Designing a minibinder against a bacterial XRE family transcriptional regulator

A phenylalanine on one of the target's helices is the landmark of this binding site, with several binder side chains gathered around it. The target is a bacterial transcriptional regulator of the XRE family, and the binder is a helical protein of 71 residues. All structures and binding effects described here are computed, and none has been measured.

Target sequence: MAAHPRTYSRATREALVLMGGKIRLARKQRKMSEADLAARIGIARSTLQLIEKGSPKAEIGLVFEAAHLVGIPLFVAEPSTLAAQIARIEDQLALLPHSIRRPRTEVKDDF

Starting binder sequence: SGDEGESEEERRRLLRIILYFMERAELSPEARRDIEEAVSEGQYSEAAILLFLNMKSEEDAEAFREAILAQ

The predicted pose of the binder on its target:
């Protein structure tokens, strides 16, 4: 049985996903690779991937450190549902490169 | 151990920060209820994220983030 997905409210799950999505979007907008941001935080790249996917396993301090480094406060915005905000983030991400790095190795690690 | 004691102290500190900002931030009744539910379940990290995302003021959100990251 998975750790906690079934014990979180919808609002809580949406908040985790939205926060991760905001971090991912801001990182890409700043043209930072996953490795670049992970190195600045001092974590493994896989840990940053968990943060960006909204995993509840990510430590809160690391989440807010990532948000700080990429400048998340710019998105404290008009009231709208968390679900609507997630959809907007996904639309914006769809307009950006899948990967910021230049290696030819394909990196299609979305779920 | 120190890590276990530190973790419990960090949780209590996080809770205090959450409660402080819930009293001062403008929150919809729905958001307040959702955050309170997460807190009642002991989901303080999740409550902090939920609170941050529901703040209506950049000034409050910046202060909250700084409180979270301060040692």
């Amino acid at each position: 049985m998975a750790a906690h997905p079934r014990t979180y409210s919808r609002a809580t799950r949406e908040a985790l996903v939205l926060m991760g999505g905001k971090i991912r979007l801001a990182r890409k907008q700043r043209k930072m690779s996953e490795a670049d941001l992970a190195a600045r935080i001092g974590i493994a790249r896989s840990t940053l991937q968990l943060i960006e996917k909204g995993s509840p396993k990510a430590e809160i301090g690391l989440v807010f450190e990532a948000a700080h480094l990429v400048g998340i406060p710019l998105f404290v915005a008009e009231p709208s549902t968390l679900a609507a905000q997630i959809a907007r983030i996904e639309d914006q991400l769809a307009l950006l490169p899948h990967s910021i790095r230049r290696p030819r190795t394909e990196v299609k690690d979305d779920f | 151990s120190g890590d276990e004691g530190e973790s419990e102290e960090e949780r209590r500190r996080l809770l205090r920060i959450i409660l402080y900002f819930m009293e001062r931030a403008e929150l919809s009744p729905e958001a307040r209820r959702d955050i309170e539910e997460a807190v009642s379940e002991g989901q303080y990290s999740e409550a902090a994220i939920l609170l941050f995302l529901n703040m209506k003021s950049e000034e409050d959100a910046e202060a909250f983030r700084e409180a979270i990251l301060a040692q």

That phenylalanine, target F64, meets mainly the binder's fourth helix. The third helix lies along the target from Y8 to K22 and also reaches I60. Each round makes one or two replacements in the working design, meaning the best so far, and is compared with it. Replacement positions always refer to the binder.

Round 1. The replacement is E to I at position 46, in the third helix, where glutamate hydrogen bonds to target Y8 and rests against Y8, T12 and L16. The predicted result is a large loss of binding relative to the working design. Isoleucine still meets T12 and L16 but gives up Y8, which suggests that nonpolar contact cannot stand in for a polar partner to the tyrosine.

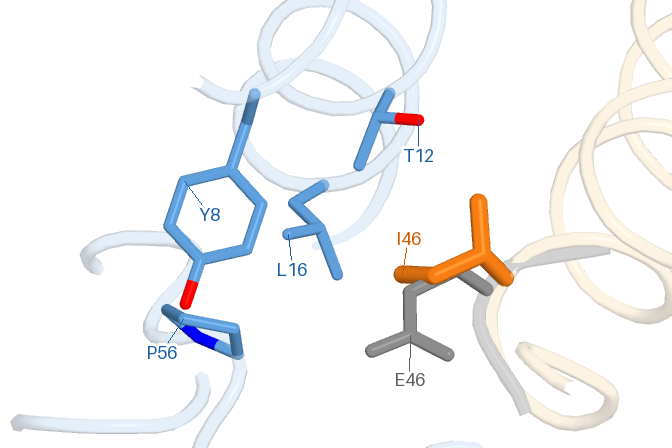
E to I at position 46, with the old side chain in gray, the new one in orange, and target Y8, T12 and L16 in blue. Dashes in these pictures mark polar contacts in a single prediction; the discussion ignores those that don't recur across predictions.

Round 2. L to Q at position 53 comes with L to K at position 69. The first leucine sits among target A15, L18, M19 and K22, and the second, in the fourth helix, touches target F64 and E65. Predicted binding comes out much weaker. The variant cannot be placed reliably on the target. Both replacements put polar groups into largely nonpolar contacts, and either could be responsible.

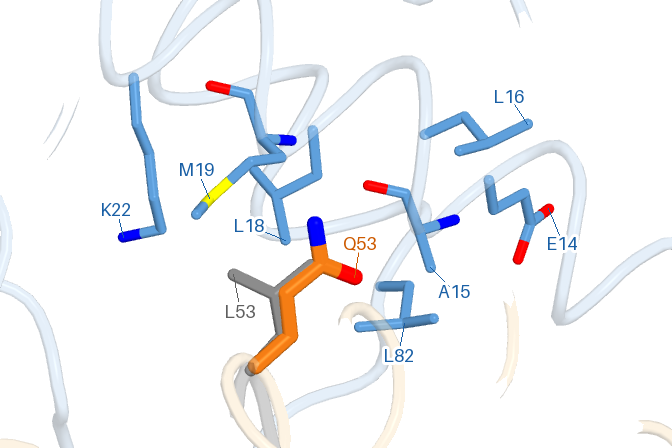
L to Q at position 53, overlaid on the earlier design's pose, with target A15, L18, M19 and K22.

Round 3. E to K at position 41 changes a second-helix residue that has no consistent target contact. Modelled in complex, the variant is seemingly a stronger binder. Lysine hydrogen bonds to the backbone of target T7, and elsewhere binder F64 now meets target F64. The likely advantage is that a long amine-tipped side chain can donate a hydrogen bond where a carboxylate cannot. K41 joins the working design.

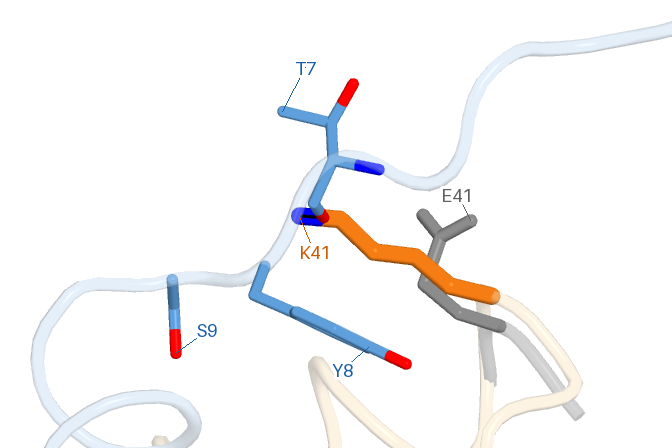
E to K at position 41, with target T7, Y8 and S9.

Round 4. Next is E to M at position 46. In the working design this glutamate has a salt bridge to target R6 as well as its contacts with Y8, T12 and L16. The variant shows a large loss in computed affinity. No dependable bound structure emerges. Methionine is long and flexible but lacks a carboxylate, so polar chemistry again seems to be what is missing.

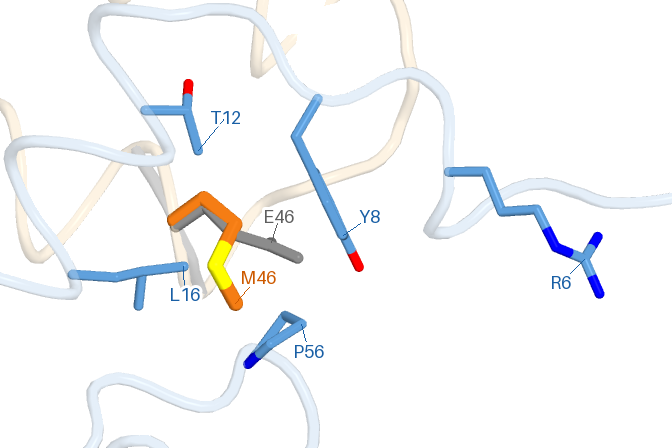
E to M at position 46, with target R6, Y8, T12 and L16.

Round 5. K to E at position 41 is paired with I to L at position 49. The lysine bonds to the backbone of target T7, while the third-helix isoleucine lies against target A15, M19 and I60. Predicted binding goes down sharply, and the binder's placement is uncertain. Undoing round 3 presumably contributes. Leucine's different branching may also fit poorly, but its effect is not isolated.

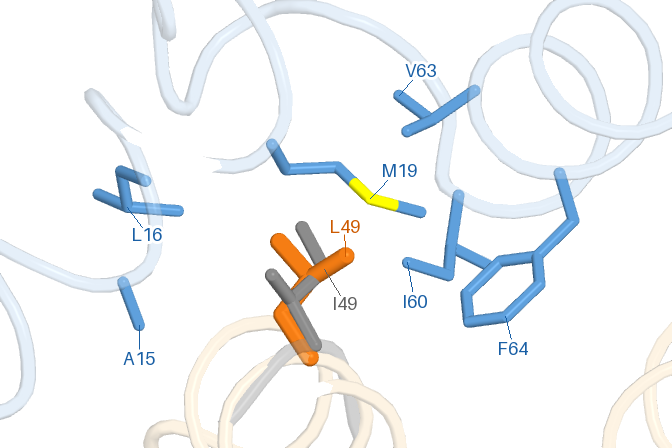
I to L at position 49, overlaid on the earlier pose, with target A15, M19 and I60.

Round 6. Two fourth-helix residues change, R to V at position 65 and L to Y at position 69. The arginine leans on target F64 and H68, and the leucine on target G61, F64 and E65. The model reports severely impaired binding, with no trustworthy arrangement of the complex. Tyrosine may be too bulky for the leucine's place, or valine, a poor helix former, may unsettle the helix.

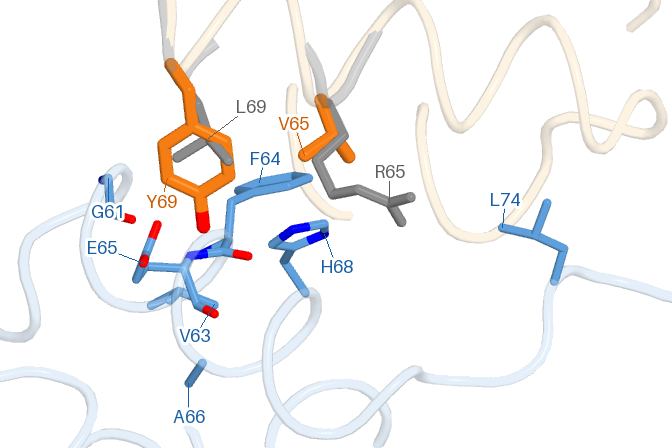
R to V at position 65 and L to Y at position 69, overlaid on the earlier pose, with target G61, F64, E65 and H68.

Round 7. Q to D at position 43 accompanies L to E at position 69. The glutamine, in a loop, bonds to the backbone of target T7 and touches Y8, while the leucine covers target G61, F64 and E65. The computed result is a large loss against the working design. The new contacts are unresolved. Aspartate is shorter and lacks glutamine's hydrogen bond donor, and the new glutamate might be repelled by target E65.

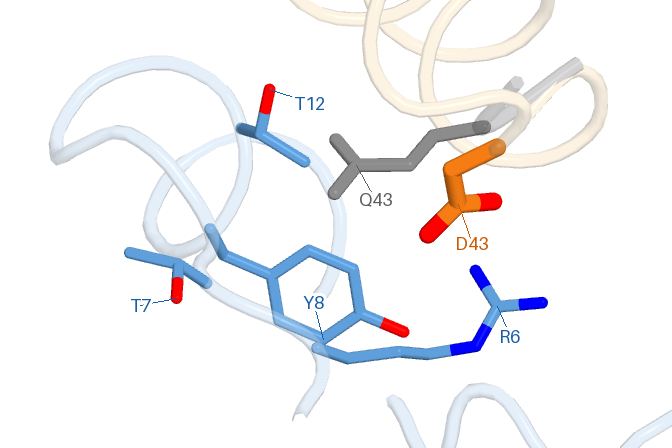
Q to D at position 43, overlaid on the earlier pose, with target R6, T7 and Y8.

Round 8. The third helix takes S to Y at position 45 and L to Y at position 50. The serine touches target I60, and the leucine target A11 and A15. Binding is predicted to be far weaker, and the model settles on no clear complex. Small residues let helices approach closely, so either large ring could plausibly hold the partners apart.

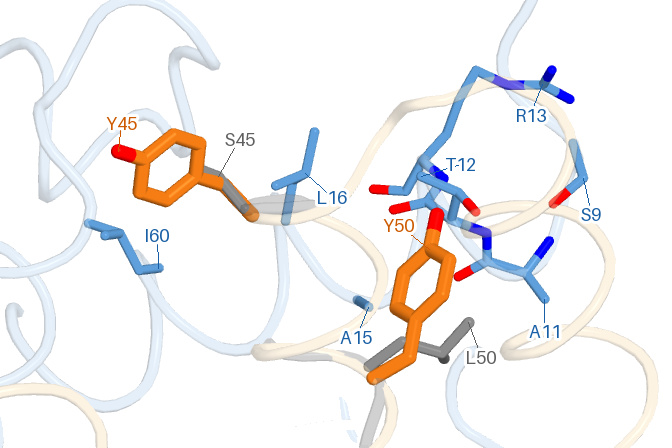
S to Y at position 45 and L to Y at position 50, overlaid on the earlier pose, with target A11, A15 and I60.

Round 9. Q to L at position 43 and L to N at position 50 alter the residues facing target T7 and Y8, and target A11 and A15, respectively. As modelled, the variant seems a much weaker binder. Its bound geometry is unclear, but the chemistry suggests two possible mismatches: leucine's side chain cannot hydrogen bond to T7, and asparagine offers a polar amide to two alanine methyl groups.

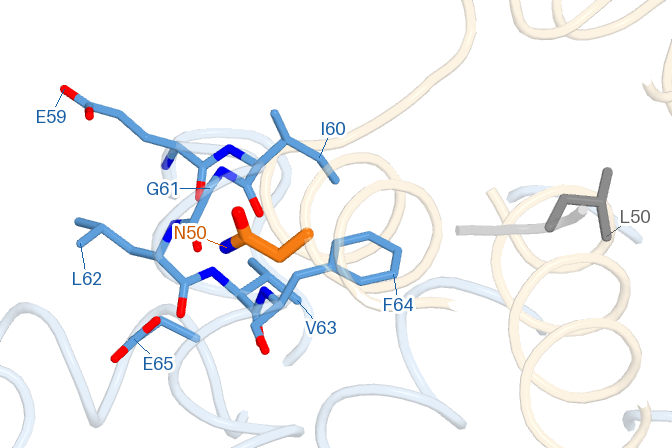
L to N at position 50, overlaid on the earlier pose, with target residues E59 through E65.

Round 10. S to R at position 45 is combined with F to R at position 64, in the fourth helix. The old residues contact target I60 and target F64, respectively. Predicted affinity falls steeply, with no reliable docking to inspect. Each arginine would bring a charge to a hydrophobic partner, a possible cost that cannot be assigned to either alone.

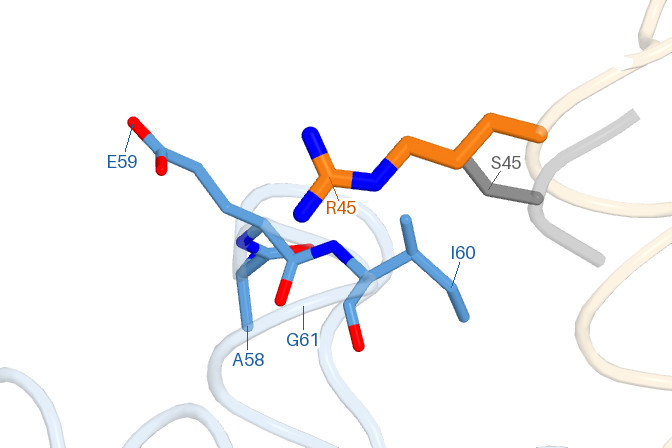
S to R at position 45, overlaid on the earlier pose, with target E59, I60 and G61.

Round 11. The replacements are M to F at position 55, a loop residue that only grazes target F75, and F to Y at position 64, opposite target F64. Expected binding goes down. The new phenylalanine just brushes target A77, the tyrosine keeps the contact with target F64, and binder E62 gains one with target L74. These contacts do not explain the loss.

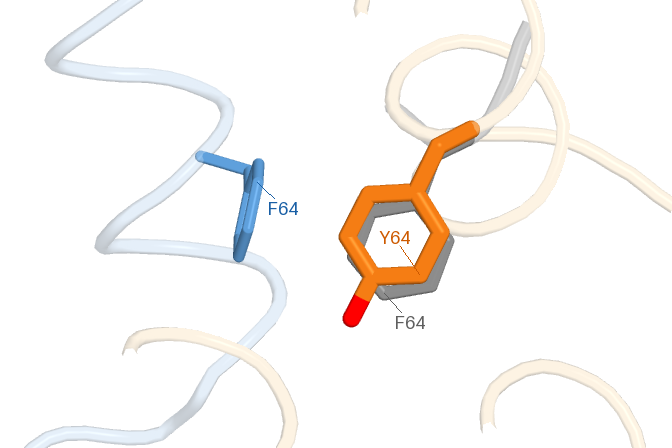
F to Y at binder position 64, with target F64.

Round 12. F to L at position 52 comes with E to K at position 58. The third-helix phenylalanine spans target M19 and F64, while the fourth-helix glutamate hardly reaches target L74. The model gives greatly impaired binding. Leucine keeps both partners and adds L74, lysine meets target F75, and binder R65 reaches L74 too, but binder L69 loses target E65. Perhaps the added contacts cannot make up for the aromatic ring, though the lysine may share the blame.

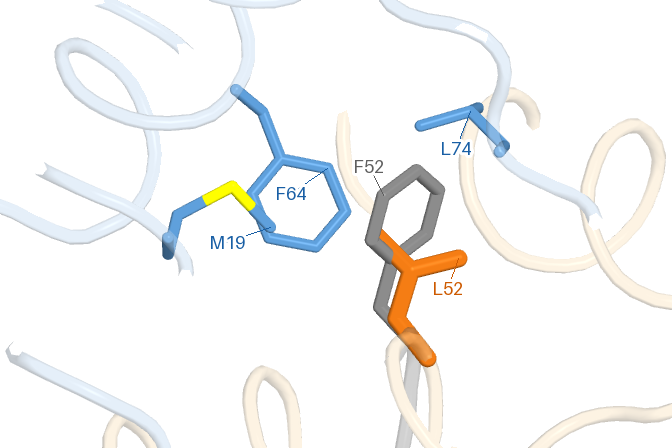
F to L at position 52, with target M19, F64 and L74.

Round 13. E to K at position 46 is joined by I to L at position 68. The glutamate engages target R6, Y8, T12 and L16, and the fourth-helix isoleucine rests on target F64. The prediction is a large loss of binding, without a well-defined complex. A positive charge near R6 is a likely cause, consistent with rounds 1 and 4, so little can be concluded about position 68.

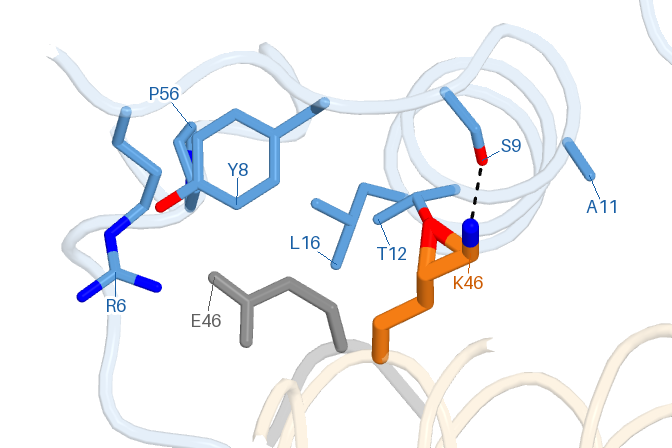
E to K at position 46, with target R6, Y8, T12 and L16.

Round 14. F to L at position 64 is made alone, replacing the binder ring that touches target F64. Predicted binding comes out about equal to that of the working design. Leucine makes no lasting target contact, and the salt bridge from binder E46 to target R6 disappears, so neither interaction seems essential. The working design keeps its phenylalanine.

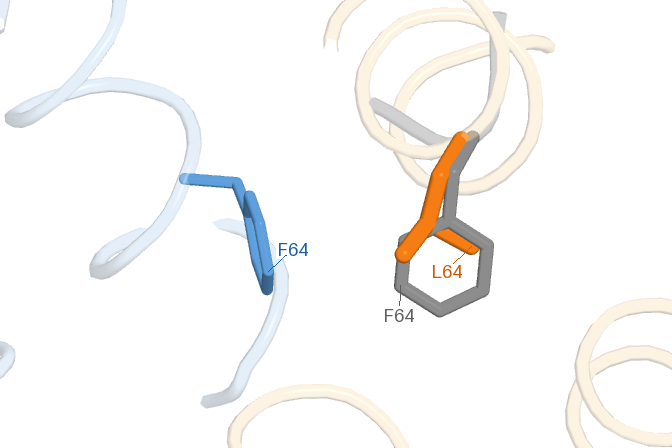
F to L at binder position 64, with target F64.

Round 15. L to H at position 69 changes the side chain lying over target G61, F64 and E65. In the model, this variant appears to bind far more weakly. No convincing bound structure is available, but the single replacement implicates this position directly. A flat, polar ring probably cannot reproduce leucine's nonpolar fit, and losing that fit could also account for rounds 2, 6 and 7.

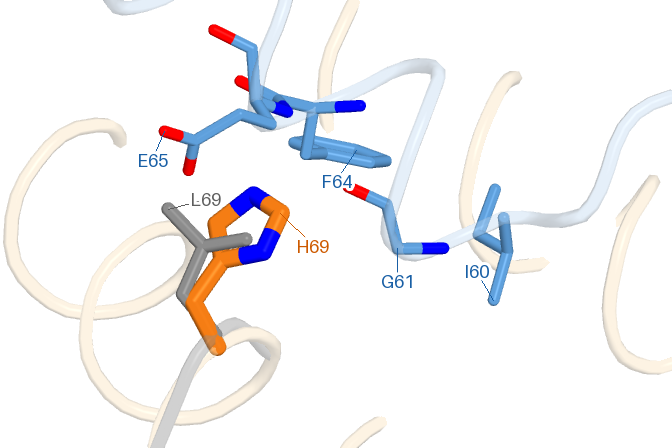
L to H at position 69, overlaid on the earlier pose, with target G61, F64 and E65.

Round 16. K to W at position 41 is paired with S to Y at position 45. The lysine bonds to the backbone of target T7, and the serine sits against target I60. Computed affinity drops greatly, and the binder's position is left in doubt. Loss of the lysine's hydrogen bond and crowding near I60 are both plausible reasons.

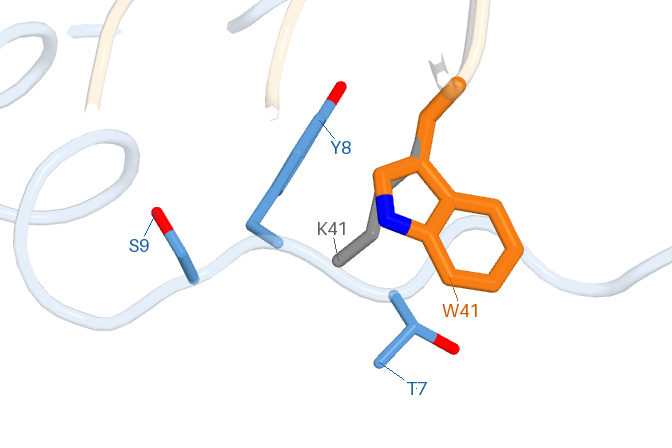
K to W at position 41, overlaid on the earlier pose, with target T7, Y8 and S9.

Round 17. N to Y at position 54 comes with R to T at position 65. The third-helix asparagine only skims target L82, and the arginine lies against target F64 and H68. Predicted binding goes up. Tyrosine now packs against L82, and threonine retains target F64. Binder L69 gains target H68, binder Q43 shifts its hydrogen bond from the backbone of target T7 to its side chain, and binder E46 loses the salt bridge to target R6. Better coverage of L82 or a closer fit of the fourth helix may explain the gain, but neither replacement is tested alone. Both are kept.

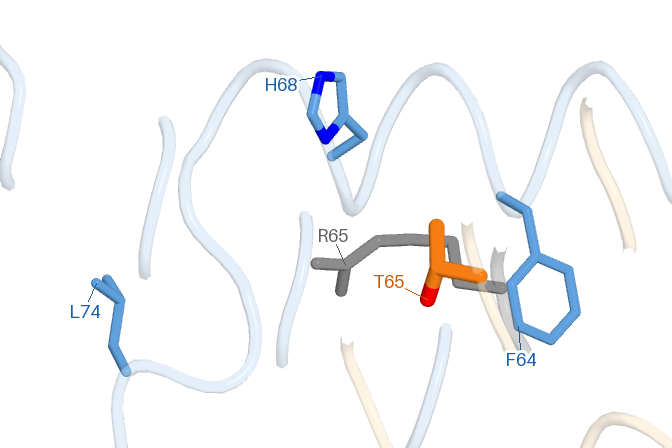
R to T at position 65, with target F64, H68 and L74.

The best design overall is that of round 17, which carries E to K at position 41, N to Y at position 54 and R to T at position 65. It is predicted to bind far better than the start, and its interface is modelled with confidence.

Final binder sequence: SGDEGESEEERRRLLRIILYFMERAELSPEARRDIEEAVSKGQYSEAAILLFLYMKSEEDAEAFTEAILAQ

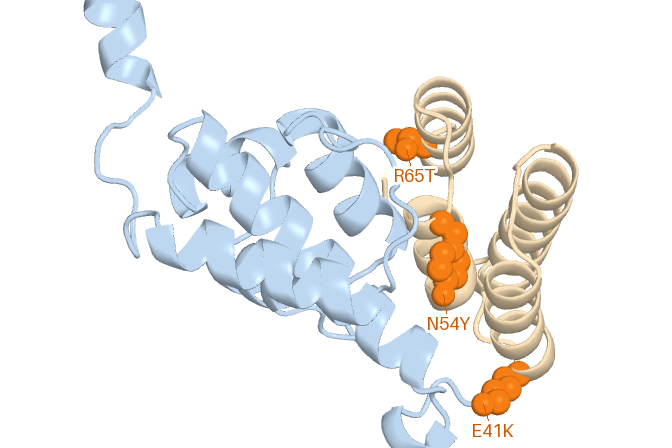
The whole final complex, with the target in pale blue, the binder in pale orange, and side chains that differ from the start as orange spheres.

The predictions favor a binder that offers this target a closely fitted hydrophobic face with hydrogen bonds along one edge. At that edge they favor lysine at binder position 41 and glutamate at 46, serving target T7 and Y8, with Q43 alongside. The glutamate's bond to Y8 seems to matter more than its salt bridge to R6.

On the hydrophobic face, binder I49, L50, F52 and L53 cover the target helix around A15 and M19, while binder F52, I68 and L69 surround target F64. The case for leucine at 69 is the clearest, since the others change only in pairs. Tyrosine at 54 and threonine at 65 are favored together, and binder position 64 accepts phenylalanine or leucine. The predictions argue against removing the carboxylate at 46 and, with less certainty about each individual position, against bulky residues at 45 and polar, charged or larger aromatic groups in place of the interface leucines.